# Side-chain edits in a minibinder for a helix-turn-helix regulator

The target is a helix-turn-helix transcriptional regulator from Betaproteobacteria: MDERSVFARRLRAARESKGVSQKQLGILAGIDQFVASARINQYERGKHVPDLQTAQRLAAELHVPVSYLYEPEDDLAELIRVLGGCSPDRLRELLTQLQEG

The starting design is a minibinder of 89 residues: MFEKLLNEFKEKREALEASEIGSEEFFKNFREAKASFRRLAKYAKENGLGEQYPYMIYLADALKDYDPEEDKDNMVEIYRSWIQHAKQL

Predicted structure:
Amino acid sequence: MDERSVFARRLRAARESKGVSQKQLGILAGIDQFVASARINQYERGKHVPDLQTAQRLAAELHVPVSYLYEPEDDLAELIRVLGGCSPDRLRELLTQLQEG
Amino acid sequence: MFEKLLNEFKEKREALEASEIGSEEFFKNFREAKASFRRLAKYAKENGLGEQYPYMIYLADALKDYDPEEDKDNMVEIYRSWIQHAKQL
């Protein structure tokens, strides 16, 4: 699965989960209000992948790690999303368990 | 040359504005107006008019791959925004 189709699918899923429109997401991520919905639509249709700075703003607005938007494996992507909500101490504990085990 | 391209765009814009939103004619005219807008913006960028028309150049690039038929939920808003700015040329 290519990068554009992965990004598109993850972005749409996260946006729909948060319940925001394409326009609202684009505005919140700092995209010009007159093209905000068109830009997000192009990302979600796989026409473009934004530069990293824009992807980071989108991820921040959607409360997901930016790596979630690029992860092609569904189970790993969901794990990344869930881990992004964990405290640093919890993450360190989990990492230690996996490395020992 | 800029004036010629601007007049070509104005003609395509007027045809688009006369089209029923969402009709096959509207989508055809949207694509033609967008292509004309891109040619105008490219000319301005390449011929030292970039500081005079920075938002036109920005808008042409932002919409270069935009397909209104794939974006029916947003396309009326995008169309209205684009035409509002384009009329100021």

The site on the target centres on a loop, Ile31 to Phe34, and the helix that follows it. Phe34, Val35 and Ala38 offer nonpolar surface beside the acidic Asp32, while Ser37, Asn41 and Gln42 can form hydrogen bonds. The site also includes the basic side chains of Arg12, Lys23, Arg39, Arg45 and Lys47.

Every structure and binding outcome here is predicted by computation, and none has been measured. Each variant is made from the running best and compared with it. At first that is the starting design, which the prediction cannot place reliably on the target.

## Tyrosine in place of Asp71, aspartate in place of Glu77

With tyrosine in place of Asp71 and aspartate in place of Glu77, the variant scores below the starting design. One edit trades a charge for an aromatic ring in a binder loop, and the other shortens an acidic side chain in helix 4. Neither design has a dependable pose, so contacts cannot explain the drop. Both edits are set aside.

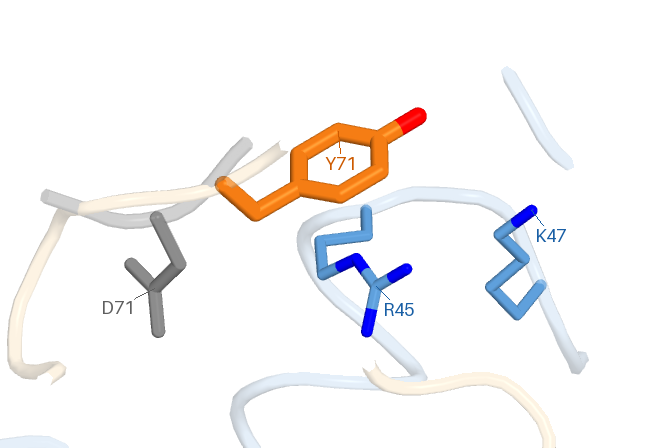
Tyrosine (orange) in place of Asp71 (gray), with the old binder laid onto the new pose and target Arg45 and Lys47 in blue. Only one of the repeated predictions is pictured each time, with dashes for its possible hydrogen bonds; the text counts only contacts that most of the models share.

## Glutamate in place of Tyr58 and of Asp73

Glutamate in place of both Tyr58 and Asp73 gives a variant far superior by the score. The binder now takes a well-defined position, with Glu58 in helix 3 resting against target Val35, and Glu73 in the loop forming a salt bridge with target Arg12.

An added acid may suit this largely basic site, and glutamate reaches one carbon farther than aspartate. Since the edits arrive together, neither can take the credit alone. Both enter the running best.

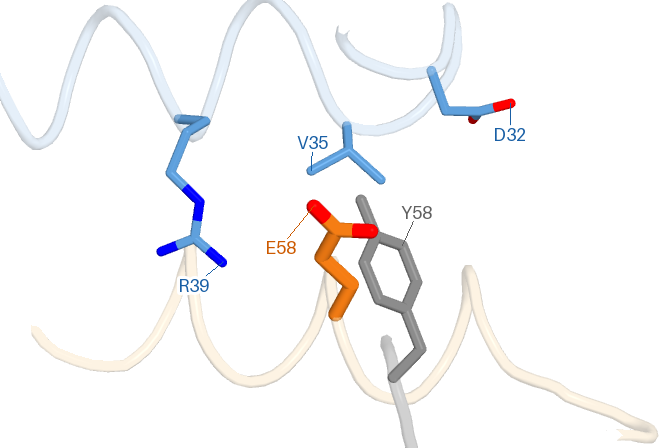
Glutamate in place of Tyr58, shown with target Asp32, Val35 and Arg39.

## Phenylalanine in place of Tyr66

The variant with phenylalanine in place of Tyr66 scores above the running best, and the edit is kept. This loop residue loses only its hydroxyl, and either ring lies against target Asn41. The new contacts appear elsewhere: binder Asp71 forms a salt bridge with target Arg45, and binder Ser81 meets target Phe34. Perhaps a hydroxyl at the tip of the ring keeps the loop from settling well.

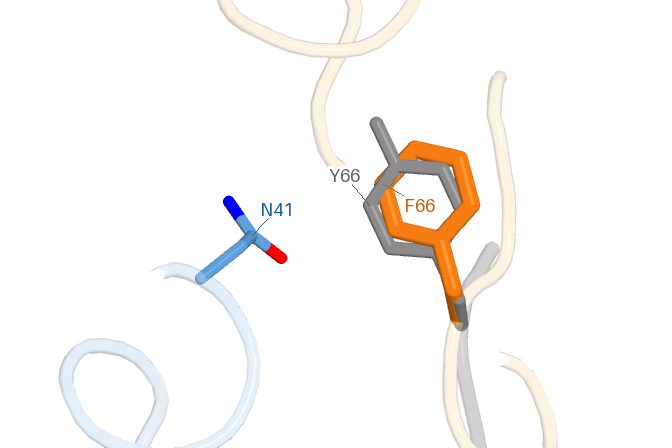
Phenylalanine in place of Tyr66, shown with target Asn41.

## Glutamine in place of Asp65

Glutamine in place of Asp65 is inferior by the score. Both versions of this loop residue touch target Lys47, so the contacts offer no direct explanation. A negative charge near that lysine may be useful even without a salt bridge, and a neutral amide would give up the attraction. Asp65 stays.

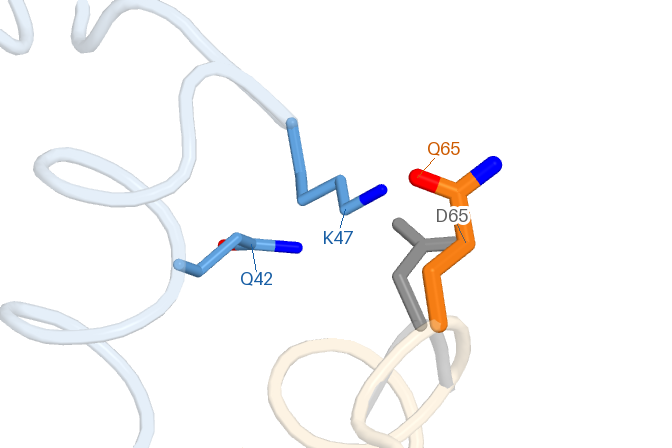
Glutamine in place of Asp65, with target Gln42 and Lys47.

## Aspartate in place of Glu77, histidine in place of Ile78

Combining aspartate in place of Glu77 with histidine in place of Ile78 yields a variant that scores far below the running best. Both positions lie in helix 4. The shorter Asp77 still touches target Lys23 but loses the salt bridge to it. Ile78 fits against target Ser37, Ala38 and Asn41, whereas histidine gains a hydrogen bond to Ser37 and lets go of Ala38.

Helix 3 is affected too. Binder Tyr55 gains contacts with target Asp32, Phe34 and Val35, but binder Asp61 loses its salt bridge to target Arg39, and binder Ala62 leaves Ala38 and Arg39. A polar ring may fit poorly where isoleucine sits, although the shortened acid could also be responsible. Neither edit is carried forward.

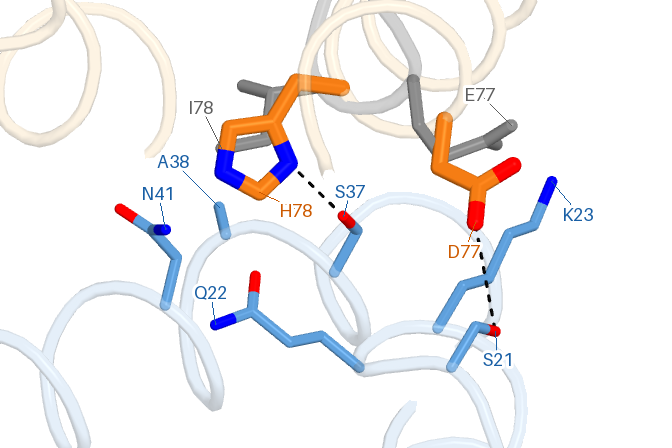
Histidine in place of Ile78 and aspartate in place of Glu77, with target Ser21, Gln22, Lys23, Ser37, Ala38 and Asn41.

## Alanine in place of Gln88

With alanine in place of Gln88, the variant scores about level with the running best. Gln88, near the end of helix 4, lies against target Phe34, while alanine makes no lasting contact with the target. This contact therefore seems dispensable, but removing it brings no gain, and Gln88 remains.

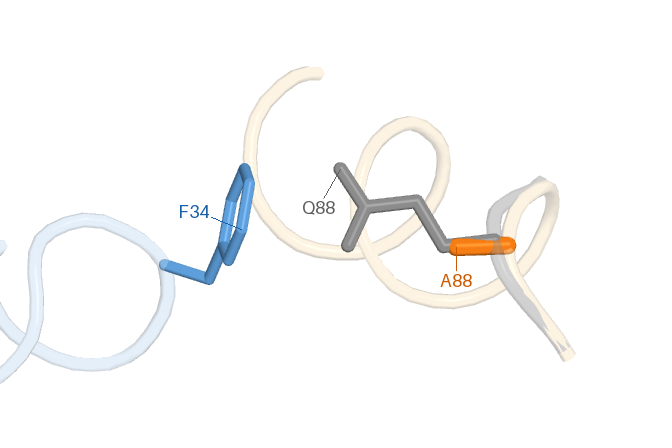
Alanine in place of Gln88, shown with target Phe34.

## Isoleucine in place of Glu58

Isoleucine in place of Glu58 makes the design inferior by the score. Either side chain touches target Val35 from helix 3, and a nonpolar residue might seem the natural partner for valine. Yet the salt bridges from binder Asp71 to target Arg45 and from binder Glu77 to target Lys23 disappear, and binder Glu73 comes close to the like charge of target Glu16.

New hydrogen bonds to target Arg45 and Ser21 apparently do not compensate. The charge of Glu58 may help orient the binder on this basic surface, and the running best keeps it.

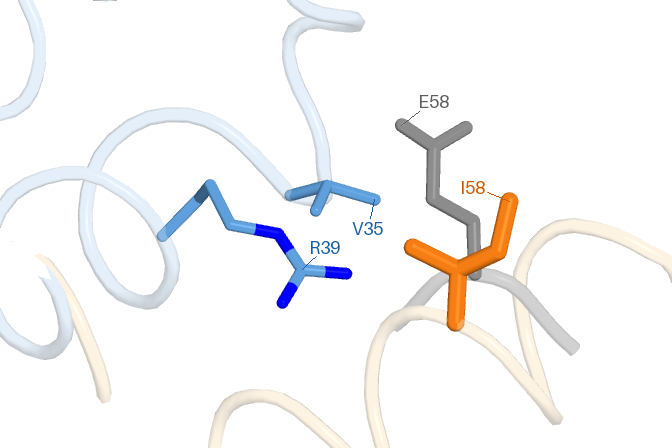
Isoleucine in place of Glu58, with target Val35 and Arg39.

## Arginine in place of Ser81

The variant carrying arginine in place of Ser81 scores far below the running best. Serine in helix 4 sits against target Phe34, but with arginine the binder can no longer be placed with confidence. A long, positive side chain could crowd the interface or repel target Lys23, though no trustworthy contacts are available to confirm either idea. Ser81 is retained.

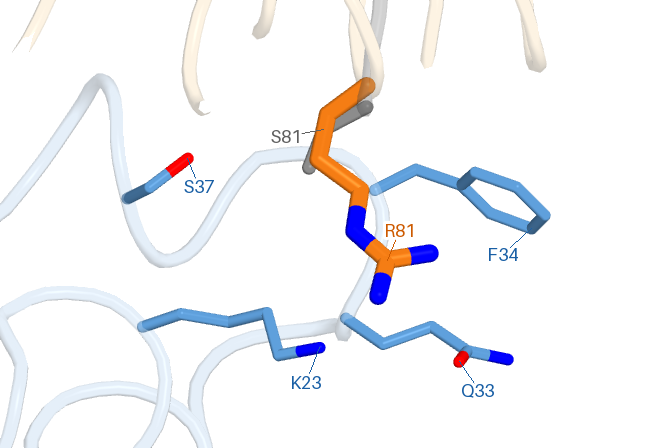
Arginine in place of Ser81, with target Lys23, Gln33, Phe34 and Ser37.

## Tryptophan in place of Ala62, serine in place of Lys64

Together, tryptophan in place of Ala62 and serine in place of Lys64 are inferior by the score. In helix 3, the small Ala62 nestles against target Ala38 and Arg39, while tryptophan spreads over Arg39, Gln42, Tyr43 and His48. Lys64 only grazes target Gln42, and serine has no consistent partner.

Although hydrogen bonds form to target Asp32 and Ser21, binder Asp61 and Asp71 lose their salt bridges, and binder Leu63 loses contact with target Ala38. The bulky ring plausibly disturbs the surrounding fit, but its effect is not separated from that of the serine. Both edits are dropped.

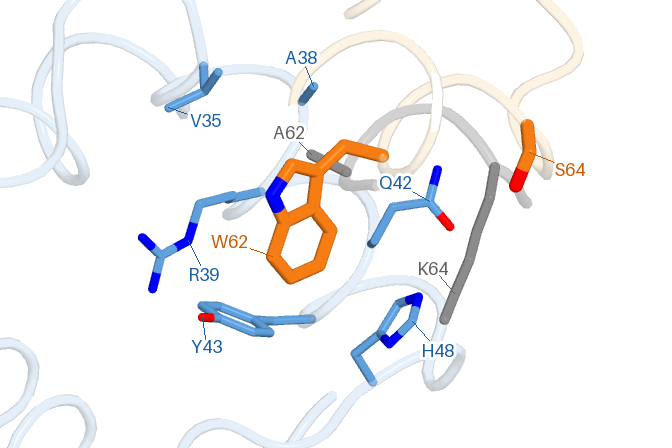
Tryptophan in place of Ala62 and serine in place of Lys64, with target Val35, Ala38, Arg39, Gln42, Tyr43 and His48.

## Valine in place of Tyr55

Valine in place of Tyr55 is superior by the score, and this variant becomes the running best. Tyrosine in helix 3 contacts target Asp32, and valine keeps that contact while also meeting Phe34. Meanwhile binder Asn74 gains a hydrogen bond to target Asn41, as binder Phe66 eases away from it. A compact nonpolar side chain may let the helix fit more closely against the target's loop.

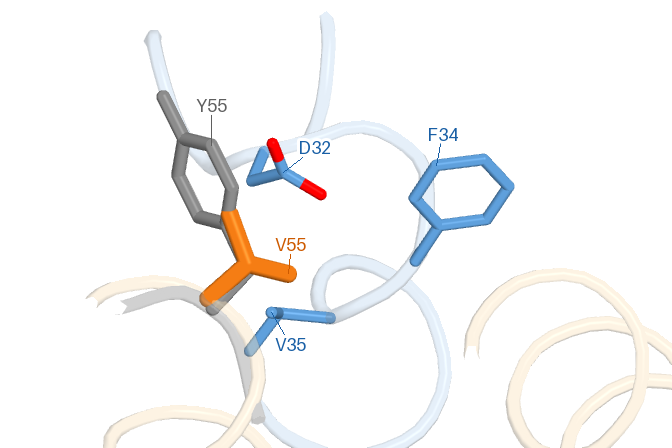
Valine in place of Tyr55, shown with target Asp32, Phe34 and Val35.

## Tryptophan in place of Leu63

With tryptophan in place of Leu63, the design is far inferior by the score. Both residues merely brush target Ala38 from helix 3, so direct contact does little to explain so large a drop. Elsewhere, binder Asn74 loses its hydrogen bond to target Asn41 as binder Phe66 returns there. Binder Glu77 exchanges its salt bridge for hydrogen bonds to target Ser21 and the Lys23 backbone. The large ring may upset the packing of the binder's own helices. Leu63 stays.

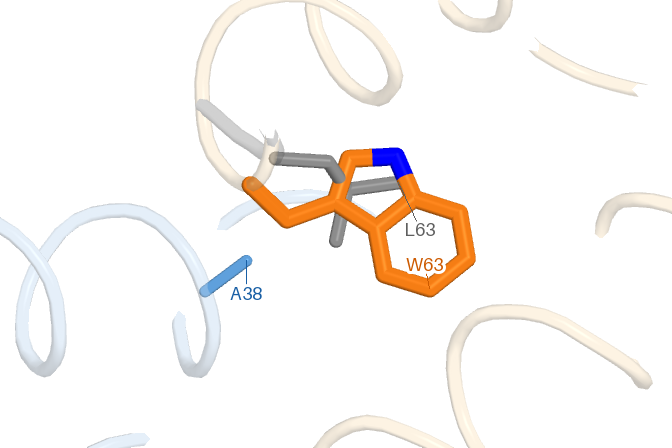
Tryptophan in place of Leu63, with target Ala38.

## Methionine in place of Gln84

Methionine in place of Gln84 leaves the score essentially unchanged. Both side chains reach from helix 4 to the ring of target Phe34. They are similar in length, and making the contact more hydrophobic seems to add nothing. The running best keeps Gln84.

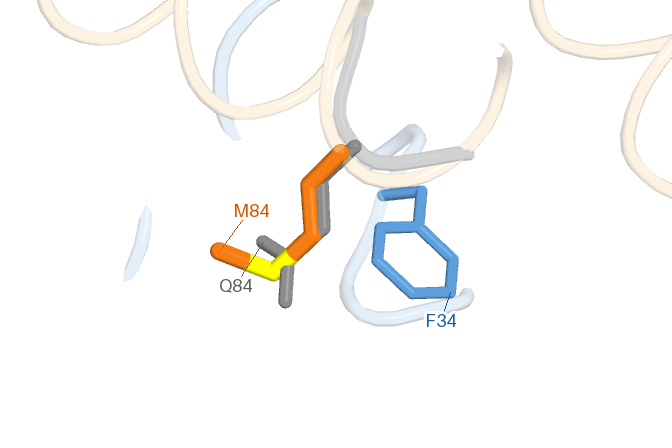
Methionine in place of Gln84, with target Phe34.

## Glutamate in place of Ala62

A variant with glutamate in place of Ala62 scores below the running best. Glu62 forms a salt bridge with target Arg39, but its helix 3 neighbour Asp61 loses the bridge to that same arginine. The contact that alanine makes with target Ala38 also goes. The edit seems to exchange one ion pair for another at the cost of a snug fit, and it is not kept.

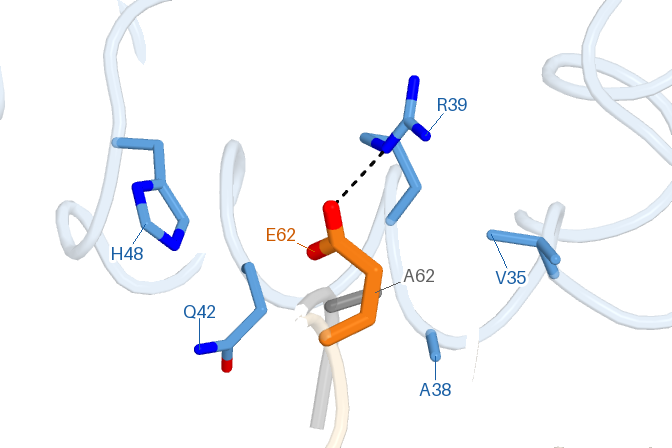
Glutamate in place of Ala62, with target Val35, Ala38, Arg39, Gln42 and His48.

## Aspartate in place of Ser81

Aspartate in place of Ser81 is on a par with the running best. It preserves the helix 4 contact with target Phe34 and forms a salt bridge to target Lys23. Binder Glu77 gives up its own bridge to that lysine and gains contact with target Ser37, so the changes may roughly cancel. The position tolerates a short acid much better than it does arginine, but serine is carried forward.

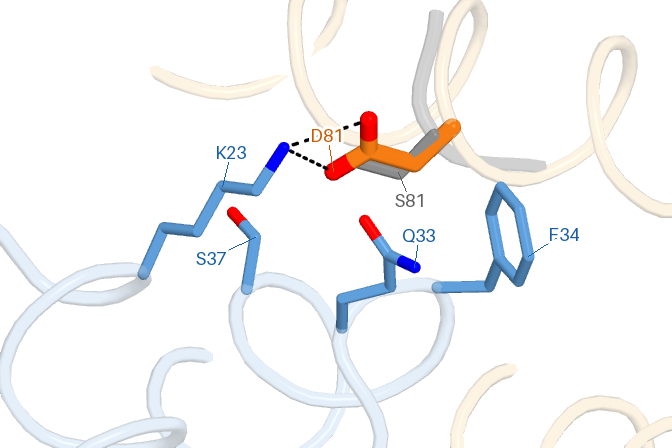
Aspartate in place of Ser81, with target Lys23, Gln33, Phe34 and Ser37.

## Serine in place of Phe66

With serine in place of Phe66, the score hardly moves. In the running best, this loop phenylalanine has only a glancing contact with target Asn41. Serine similarly skims target Ala38, and binder Asp65 gains a hydrogen bond to target Gln42. The ring appears unnecessary at this stage, which fits the idea that the earlier gain comes from removing the tyrosine's far-reaching hydroxyl. Phe66 remains.

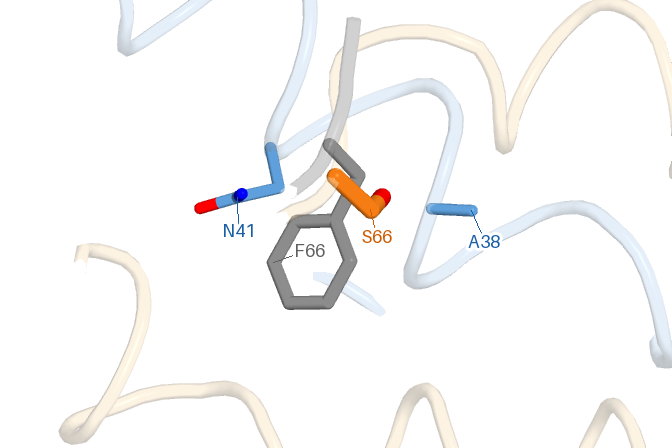
Serine in place of Phe66, shown with target Ala38 and Asn41.

## Aspartate in place of Ala62

Aspartate in place of Ala62 proves inferior by the score. Locally it looks attractive: it holds on to target Ala38 and Arg39, forms a salt bridge with Arg39, and adds a backbone hydrogen bond to Gln42. However, binder Asp61 again loses its bridge, binder Glu58 leaves target Val35, and binder Asn74 loses its hydrogen bond to target Asn41.

New contacts from binder Phe66 and Glu77 do not appear to offset these losses. Every variant with a larger residue at position 62 loses the Asp61 bridge, suggesting that this spot best suits a small side chain. Ala62 is kept.

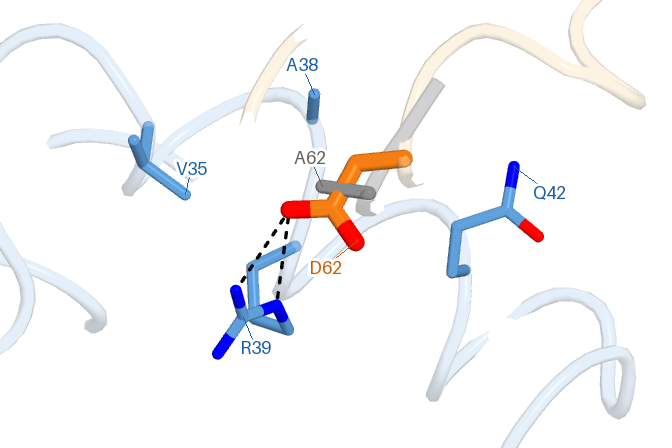
Aspartate in place of Ala62, with target Val35, Ala38, Arg39 and Gln42.

## The final design

The best design overall has valine in place of Tyr55, glutamate in place of Tyr58, phenylalanine in place of Tyr66 and glutamate in place of Asp73. It scores far above the starting design, and its interface is predicted with confidence.

Its sequence is: MFEKLLNEFKEKREALEASEIGSEEFFKNFREAKASFRRLAKYAKENGLGEQYPVMIELADALKDFDPEEDKENMVEIYRSWIQHAKQL

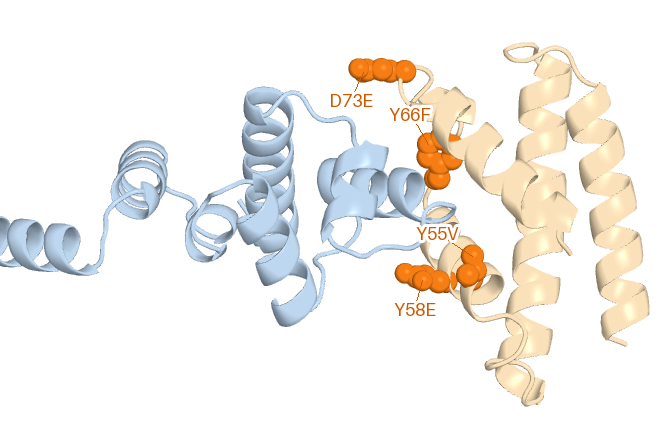
The whole final complex, with the target in pale blue, the binder in pale orange and the side chains that differ from the start as orange spheres.

## What this target wants from a binder

The predictions favor compact side chains against the target's nonpolar patch. In binder helix 3, Val55 meets target Asp32 and Phe34, Leu59 meets Val35, and Ala62 fits against Ala38 and Arg39. In helix 4, Ile78 covers target Ser37, Ala38 and Asn41, while Ser81, Gln84, His85 and Gln88 gather around target Phe34. That last group has some latitude, accepting aspartate at 81, methionine at 84 or alanine at 88.

Around the patch, the predictions favor acids facing the target's basic residues: binder Asp61 with Arg39, Asp71 with Arg45, Glu77 with Lys23, and Asp65 beside Lys47. Binder Asp71 and Asn74 also form hydrogen bonds to target Asn41. Glutamate is preferred to isoleucine at 58, even against Val35. The role of Glu73 is less certain, since its edit is never tested alone and its bridge to target Arg12 is not among the final contacts.

For predicted binding, the things to avoid are tyrosine at 55 or 66, a residue larger than alanine at 62, tryptophan at 63, arginine at 81, and the pairing of aspartate at 77 with histidine at 78. A new salt bridge brings no predicted gain here when it takes its partner from an existing one, so each edit is best judged by what happens across the whole interface.